User: The target is a YlxR domain-containing protein from Actinomycetes: MVPVRTCIGSRRRASRSSLLRVVALSDGRVVADPKAVMPGRGAWLTPTVDAYDLAVKRRAFRRALRLDRDPDTSAVLDHIVGLPETTTERPDMTEQAERLMDN
The starting design is a 91-residue minibinder: SKLKELIEDLAILIIELLDVEEDNHIPNIEKLIIIMEYLFDKGDDYSLELLKIMIEFSKELFEFHKENGIDSVEDAEKIIKEAEKYLKENQ

The two are predicted to dock like this:
């Protein structure tokens, strides 16, 4: 059985391995836990800006991590925007380069 | 609004009640996921009707946890009771 979890932002289910675990620190910050090894209560988020924005809009970090107020989640966004793209930049550049060379 | 807050809180509770550990098995979980996805598709239509349905679904899931000795969400009963109070006061 493959573990499946629900993103707290988009509310879509996906394999646990495709989701980003997020954890609240004792100082009230929320951080990324990409290897899912940090102690404490966690929640799962699709690692995209759109899912992050939905989680903020829905105040999901506060509720899922059992916090009294909306936390500082900037470290999570910073992690997400630093992720490499899954699609190589070269496929579109290669196709365009071939068209220019044929011209 | 308080209605929007309660619906969002119940959404997280439903997620937690359905996202059980691999060693815990909820019978008919595929059907329950379909219901969850239906409710979440309606999530931007914050209404008393949606609140009522989400309360009932949360209670069913919470009762399943209790009946089967599954570690429950600690504050599930508090969240459900707060939502029930609001529904009673506003219908």
């Amino acid at each position: 059985m493959v573990p499946v979890r629900t993103c707290i932002g988009s509310r879509r289910r996906a394999s646990r391995s495709s989701l980003l675990r997020v954890v609240a620190l004792s100082d009230g910050r929320v951080v990324a836990d990409p290897k899912a090894v940090m102690p404490g209560r966690g929640a799962w988020l699709t690692p995209t800006v759109d899912a992050y924005d939905l989680a903020v809009k829905r105040r999901a970090f506060r509720r899922a991590l059992r916090l009294d107020r909306d936390p500082d989640t900037s470290a999570v966004l910073d992690h997400i925007v630093g992720l490499p793209e899954t699609t190589t930049e070269r496929p579109d550049m290669t196709e365009q380069a071939e068209r220019l060379m044929d011209n | 609004s308080k209605l929007k807050e309660l619906i969002e809180d119940l959404a997280i509770l439903i997620i937690e009640l359905l996202d059980v550990e691999e060693d815990n098995h909820i019978p008919n979980i595929e059907k329950l996921i379909i219901i969850m996805e239906y409710l979440f598709d309606k999530g931007d239509d914050y209404s008393l009707e949606l609140l009522k349905i989400m309360i009932e679904f949360s209670k069913e899931l919470f009762e399943f946890h209790k009946e089967n000795g599954i570690d429950s969400v600690e504050d599930a009963e508090k969240i459900i009771k707060e939502a029930e109070k609001y529904l009673k006061e506003n219908q």
Where do they meet?

Expert: The site is rich in arginine. Target strands contribute Arg5, Thr6, Arg11 and Arg13, helices contribute Arg58, Ala60, Arg63 and Ala64, and loops add Ile8, Arg59 and Arg66. The binder meets it mainly with helix 1, helped by helix 2 and a loop. All structures and outcomes here are computed predictions, untested by experiment.

User: With the starting binder as the template, what do Asp19→Ser and Phe40→Glu do?

Expert: Asp19, in helix 1, lies against target Arg5, hydrogen-bonds to target Thr6 and forms a salt bridge with target Arg13. Phe40, in helix 2, rests on target Arg11. Predicted affinity falls sharply, and no reliable binding arrangement emerges. Serine lacks the charge and glutamate the flat ring, so either loss could matter.

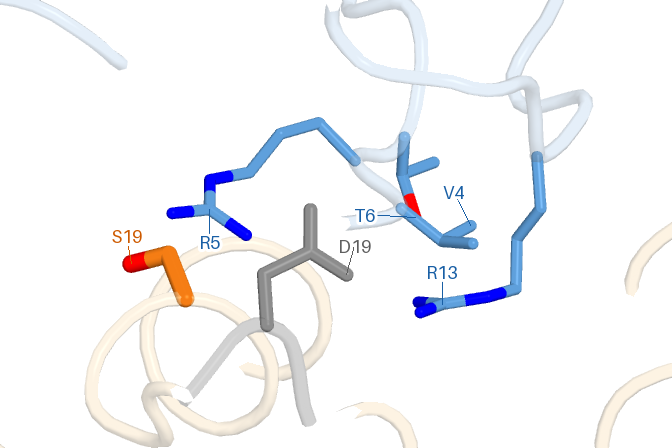
Asp19→Ser near target Arg5, Thr6 and Arg13, with the old side chain gray, the new one orange and target residues blue. Here and below, any dashes link polar atoms that lie close in one sampled model; the discussion ignores those that don't recur across predictions.

User: What about Glu8→Tyr with Asp75→Gln?

Expert: Glu8, in helix 1, pairs with target Arg11 and leans on Arg58, while the loop residue Asp75 pairs with target Arg66. This design ranks far lower, and its placement is uncertain. Both replacements remove a negative charge facing arginine, a likely cost.

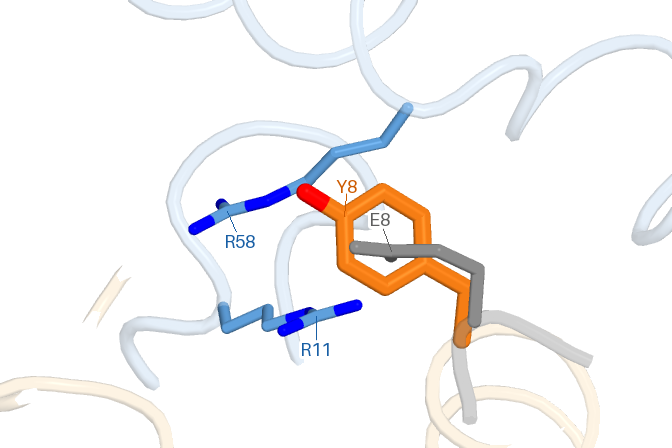
Glu8→Tyr with target Arg11 and Arg58.

User: And Asp9→Gln with Ile15→Leu?

Expert: Both are in helix 1, where Asp9 grazes target Arg63 and Ile15 sits against target Thr6. The pair is computed to be strongly unfavorable, with no dependable docking. Lost charge or leucine's different branching might be responsible.

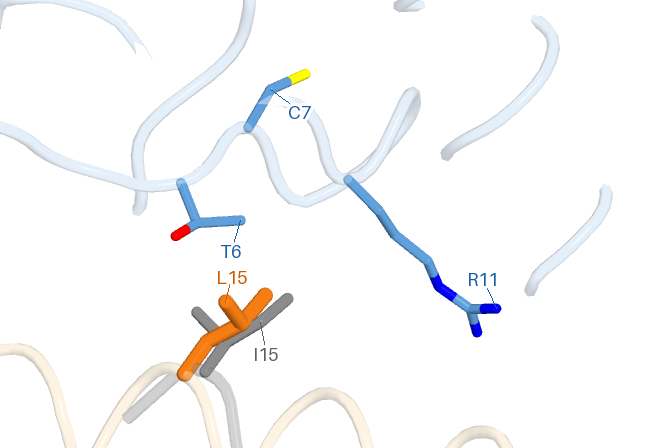
Ile15→Leu with target Thr6, Cys7 and Arg11.

User: How does Ile15→Val fare with Glu22→Tyr?

Expert: Ile15 touches target Thr6, and Glu22, farther along helix 1, has no lasting partner. Predicted affinity decreases greatly, leaving the complex ill-defined. Valine may fill the space less well, but the tyrosine could equally be the cause.

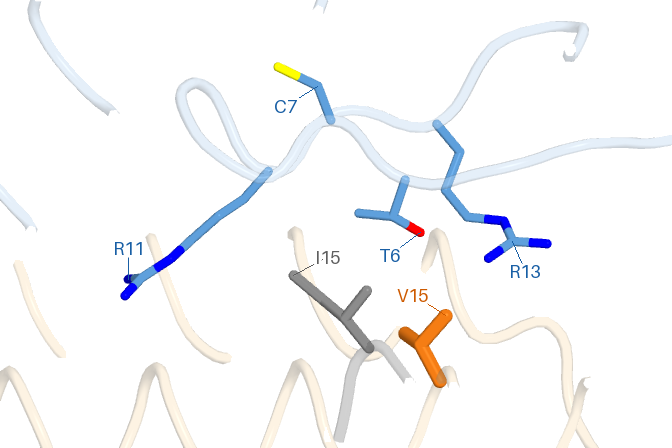
Ile15→Val with target Thr6, Cys7, Arg11 and Arg13.

User: What happens with Ile33→Glu and Val73→Ile?

Expert: Ile33, in helix 2, lies against target Arg13, and Val73, in a loop, brushes Arg66. The design ranks lower. Glu33 finds no partner, Ile73 still only brushes Arg66, and the binder shifts. Its Met36 moves from Arg13 to target Arg11, Leu39 joins it there, Phe40 reaches target Arg12, and Asp75 stops nestling against Arg66. Arginine has a hydrocarbon stem as well as a charged tip, and Arg13 may suit a nonpolar neighbor here.

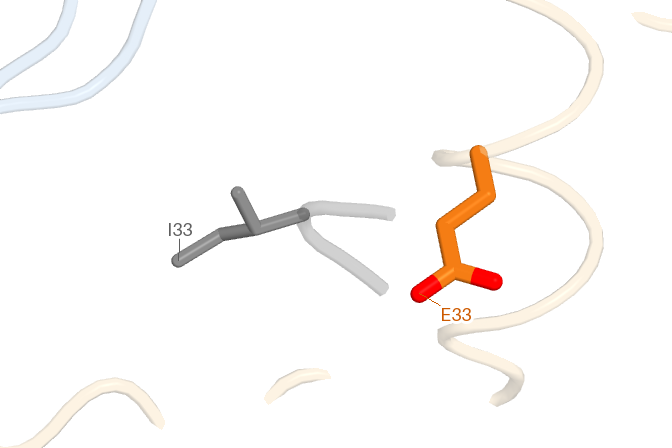
Ile33→Glu, with no target residue close enough to draw.

User: What about Glu8→Ser with Val73→Phe?

Expert: Glu8 contacts target Arg11 and Arg58, while Val73 just reaches Arg66. Predicted affinity falls steeply, and the binder has no clear position. Tyrosine and serine at 8 both remove the charge, which suggests it matters, though neither is tried alone.

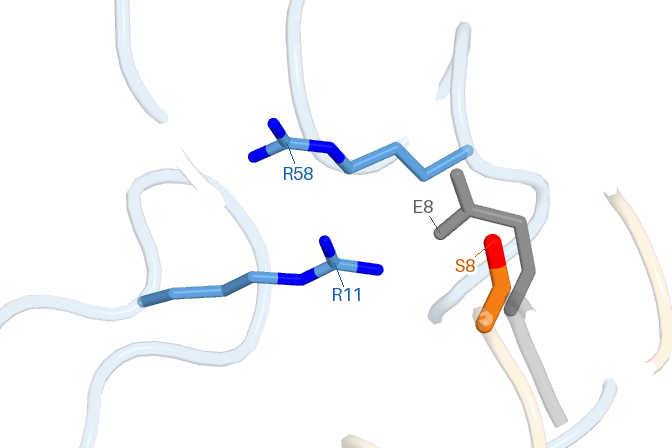
Glu8→Ser with target Arg11 and Arg58.

User: And Met36→Ala with Phe57→Ile?

Expert: Met36, in helix 2, rests against target Arg13, and Phe57, in helix 3, has no regular target contact. Predicted affinity rises, and this design becomes the template. Neither new residue engages the target, but binder Glu22 now meets target Val4, Asp23 pairs with Arg5, and Glu37 lies against Arg13. Asp19 loses its salt bridge to Arg13, and Asp75 its close packing with Arg66. A smaller residue at 36 may let the end of helix 1 settle onto the target strand, though Ile57 could also contribute.

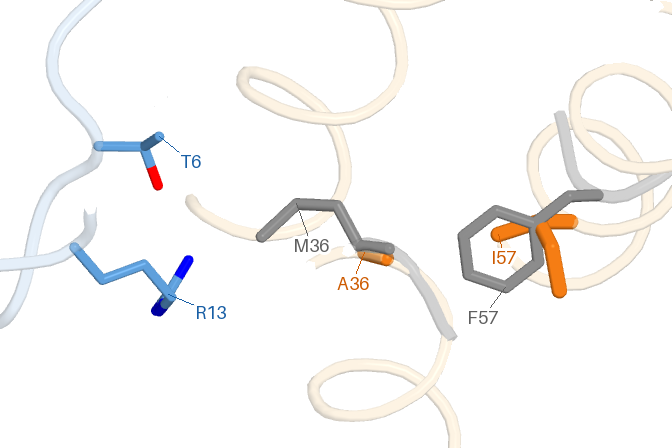
Met36→Ala and Phe57→Ile, with target Thr6 and Arg13.

User: On that template, what do Ile15→Lys and Glu16→Asp do?

Expert: Ile15 sits on target Thr6, and its neighbor Glu16 forms salt bridges with target Arg41 and Arg66. The combination is computed to be highly unfavorable, and no trustworthy complex results. Lysine brings positive charge to a positive surface, and aspartate may be too short to span the arginines.

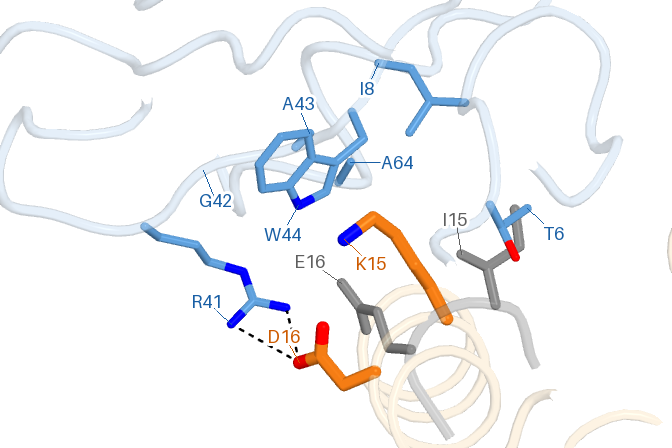
Ile15→Lys and Glu16→Asp, with target Thr6, Ile8, Arg41 and Ala64.

User: How about Glu5→Tyr with Asp19→Tyr?

Expert: Glu5, early in helix 1, pairs with target Arg59, Arg62 and Arg63, and Asp19 lies against Arg5. The design ranks much lower, with its orientation unresolved. Bulky neutral rings probably cannot stand in for acids at these separate spots along the helix.

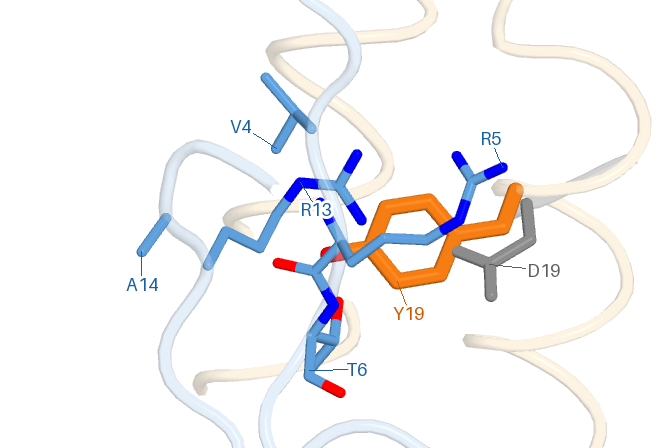
Asp19→Tyr with target Val4, Arg5, Thr6 and Arg13.

User: What about Glu16→Thr with Glu22→Ala?

Expert: Glu16 bridges target Arg41 and Arg66, while Glu22 touches target Val4 and hydrogen-bonds to its backbone. Predicted affinity decreases markedly. Neither new residue keeps a target contact, and the salt bridges from binder Asp23 to Arg5 and binder Asp44 to Arg58 also disappear. The short, neutral side chains seem to loosen the interface beyond their own positions.

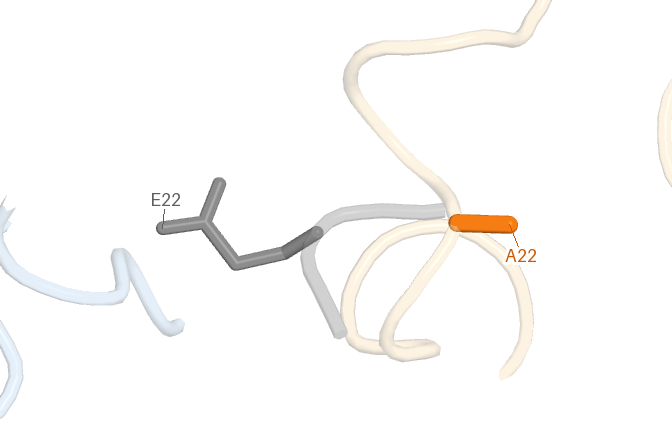
Glu22→Ala, with no target residue within drawing range.

User: And Asp9→Gly with Glu74→Asp?

Expert: In this template Asp9 pairs with target Arg63, and the loop residue Glu74 with Arg41. Predicted affinity falls a long way, and the docking is unreliable. Glycine removes a charge and tends to destabilize helices, while aspartate shortens the loop's reach. Either could explain it.

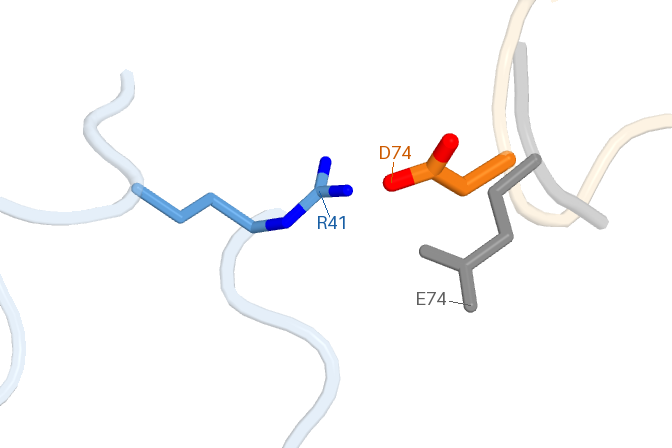
Glu74→Asp with target Arg41.

User: What do Glu16→Tyr and Asp19→Arg do?

Expert: Glu16 pairs with target Arg41 and Arg66, and Asp19 adjoins target Arg5. This design ranks far below the template and lacks a settled binding mode. Both acids are gone, and the binder's new arginine would be expected to repel those of the target.

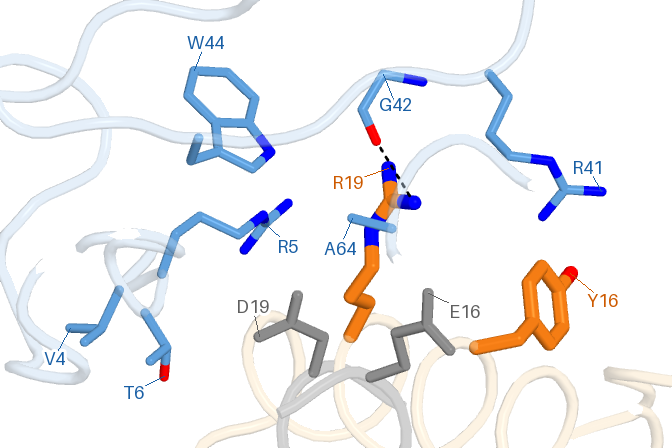
Asp19→Arg and Glu16→Tyr, with target Arg5, Thr6 and Arg41.

User: How do Ala11→Ser and Glu37→Tyr fare?

Expert: Ala11, in helix 1, skims target Arg11, and Glu37, in helix 2, lies against Arg13. The pair is computed to be very unfavorable. Ser11 hydrogen-bonds to Arg11 and Tyr37 rests against it, but the binder shifts, breaking the salt bridges from its Glu5 to Arg62 and its Asp44 to Arg58. The new contacts apparently do not repay those losses.

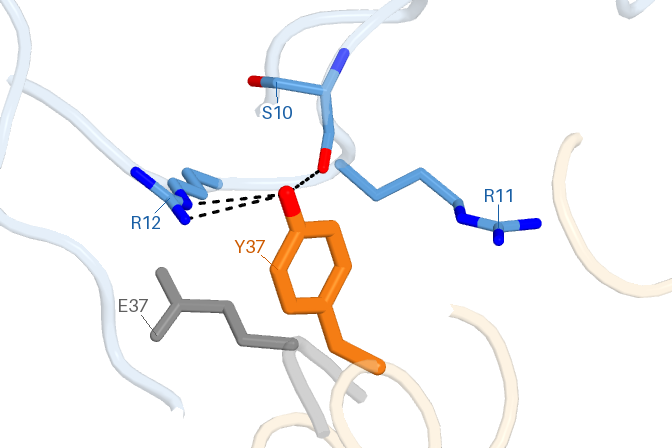
Glu37→Tyr with target Ser10, Arg11 and Arg12.

User: What about Glu5→Gln with Ala11→Gln?

Expert: Glu5 engages target Arg59, Arg62 and Arg63, while Ala11 lightly touches Arg11. Predicted affinity decreases sharply, with no convincing placement. Glutamine keeps glutamate's shape at 5 but drops its charge, and at 11 it may crowd the target.

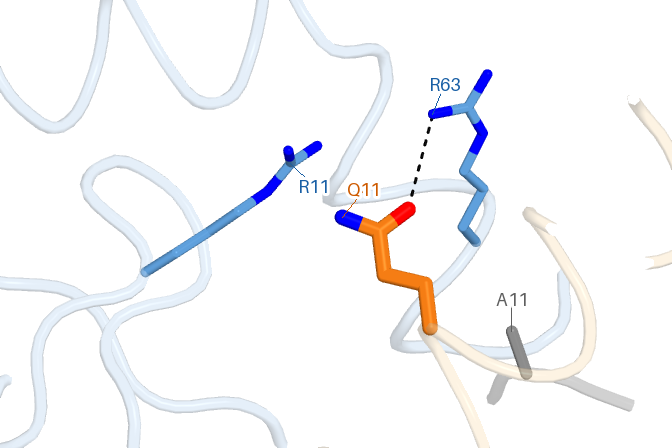
Ala11→Gln with target Arg11 and Arg63.

User: And Ile15→Phe with Phe40→Met?

Expert: Ile15 contacts target Thr6, and Phe40 covers target Arg11. The design ranks much lower. Phe15 touches both Thr6 and Arg11, but Met40 only grazes Arg11, and binder Glu5 loses Arg62. A ring at 15 may be a poor substitute for one at 40.

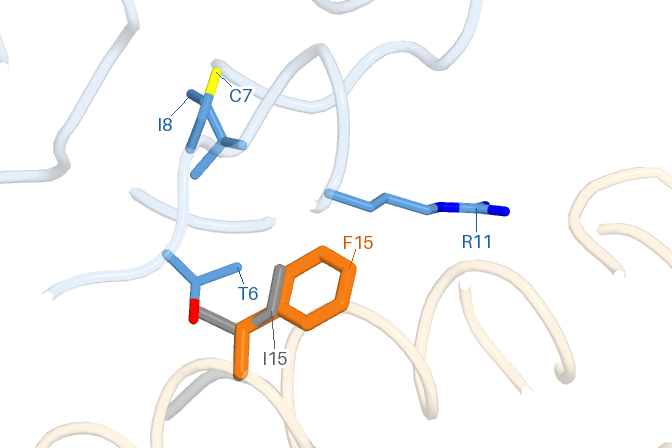
Ile15→Phe with target Thr6, Cys7, Ile8 and Arg11.

User: What happens with Glu5→Asp and Glu22→Gln?

Expert: Glu5 reaches target Arg59, Arg62 and Arg63, and Glu22 contacts target Val4 and its backbone. Predicted affinity falls. Gln22 preserves the Val4 contacts, whereas Asp5 keeps only Arg63. That points to side-chain length at 5, although the charge lost at 22 may also count.

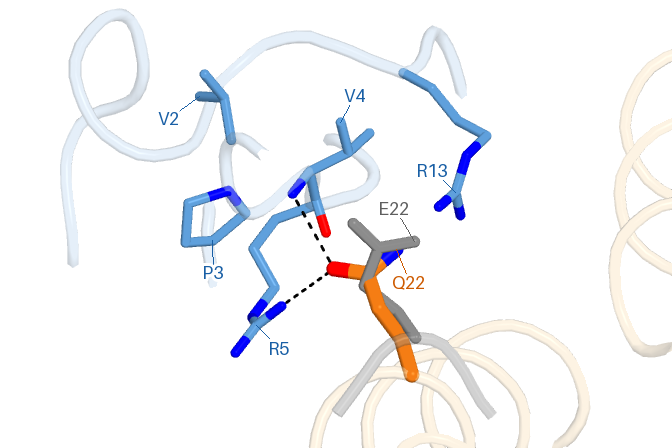
Glu22→Gln with target Pro3, Val4, Arg5 and Arg13.

User: How about Lys31→Glu with Glu67→Lys?

Expert: Lys31, in helix 2, and Glu67, in helix 3, both lack persistent target contacts. Predicted affinity increases, and this design becomes the template. The new residues do not touch the target either, so contacts do not explain the gain. Net charge is unchanged, though its distribution may suit the complex better.

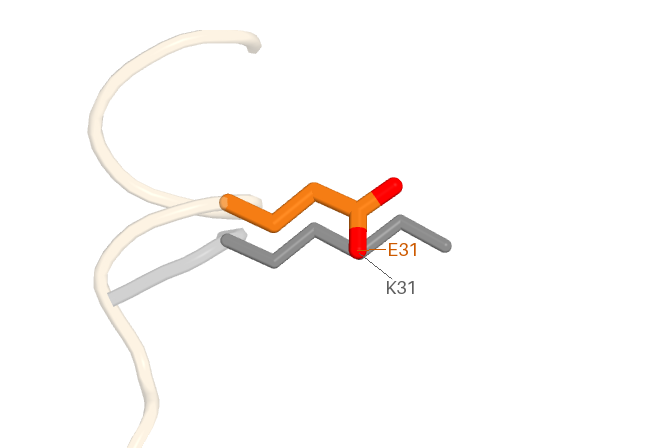
Lys31→Glu, with no target residue near enough to show.

User: What do Ala36→Met and Asp71→Asn do?

Expert: Neither Ala36, in helix 2, nor the loop residue Asp71 holds a target contact. The pair is computed to be strongly unfavorable. The new residues also stay clear of the target, but the binder shifts. Its Ala11 gains target Arg11 and its Ile15 target Ile8, while Glu5 loses Arg59, and Glu22 loses both Arg13 and its hydrogen bond to Val4. This fits the idea that a small residue at 36 helps seat helix 1, but Asn71 also removes a charge.

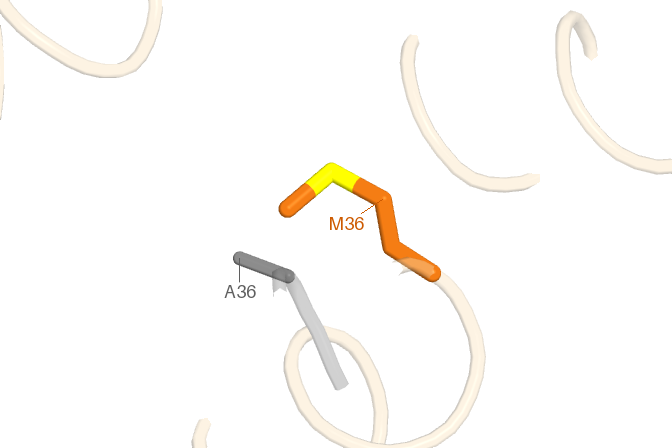
Ala36→Met, with no target residue close enough to appear.

User: Which design is best overall?

Expert: The one carrying Met36→Ala, Phe57→Ile, Lys31→Glu and Glu67→Lys. It ranks higher than the start and has a confidently predicted interface, although none of these residues directly engages the target. Its sequence is: SKLKELIEDLAILIIELLDVEEDNHIPNIEELIIIAEYLFDKGDDYSLELLKIMIEISKELFEFHKKNGIDSVEDAEKIIKEAEKYLKENQ

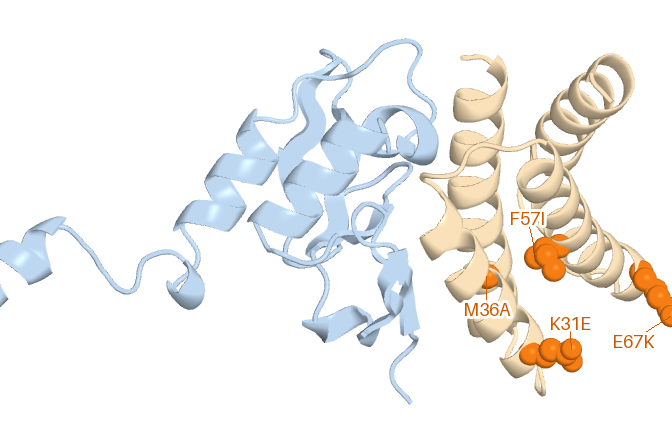
The whole final complex, with the target pale blue, the binder pale orange and side chains that differ from the start as orange spheres.

User: So what does this target want from a binder?

Expert: The predictions favor an acidic helix laid along the target's arginines. Binder Glu5 meets Arg59 and Arg63, Glu8 meets Arg11, Asp9 meets Arg63, and Glu16 meets Arg41 and Arg66. Asp19 and Asp23 pair with Arg5, Glu22 with Arg13 and the Val4 backbone, and the loop's Asp75 with Arg66. Glutamate's length appears useful at 5 and 16.

Nonpolar side chains complete the modelled fit, with binder Ile12 against target Ile8, Arg63 and Ala64, Ile15 against Thr6, Ile33 against Arg13, and the Phe40 ring against Arg11. Alanine seems to suit binder positions 11 and 36.

The predictions disfavor neutralizing or shortening the interface acids, placing positive charge at 15 or 19, and reshaping Ile15 or Phe40. Because the replacements all come in pairs, each single-position preference remains an inference.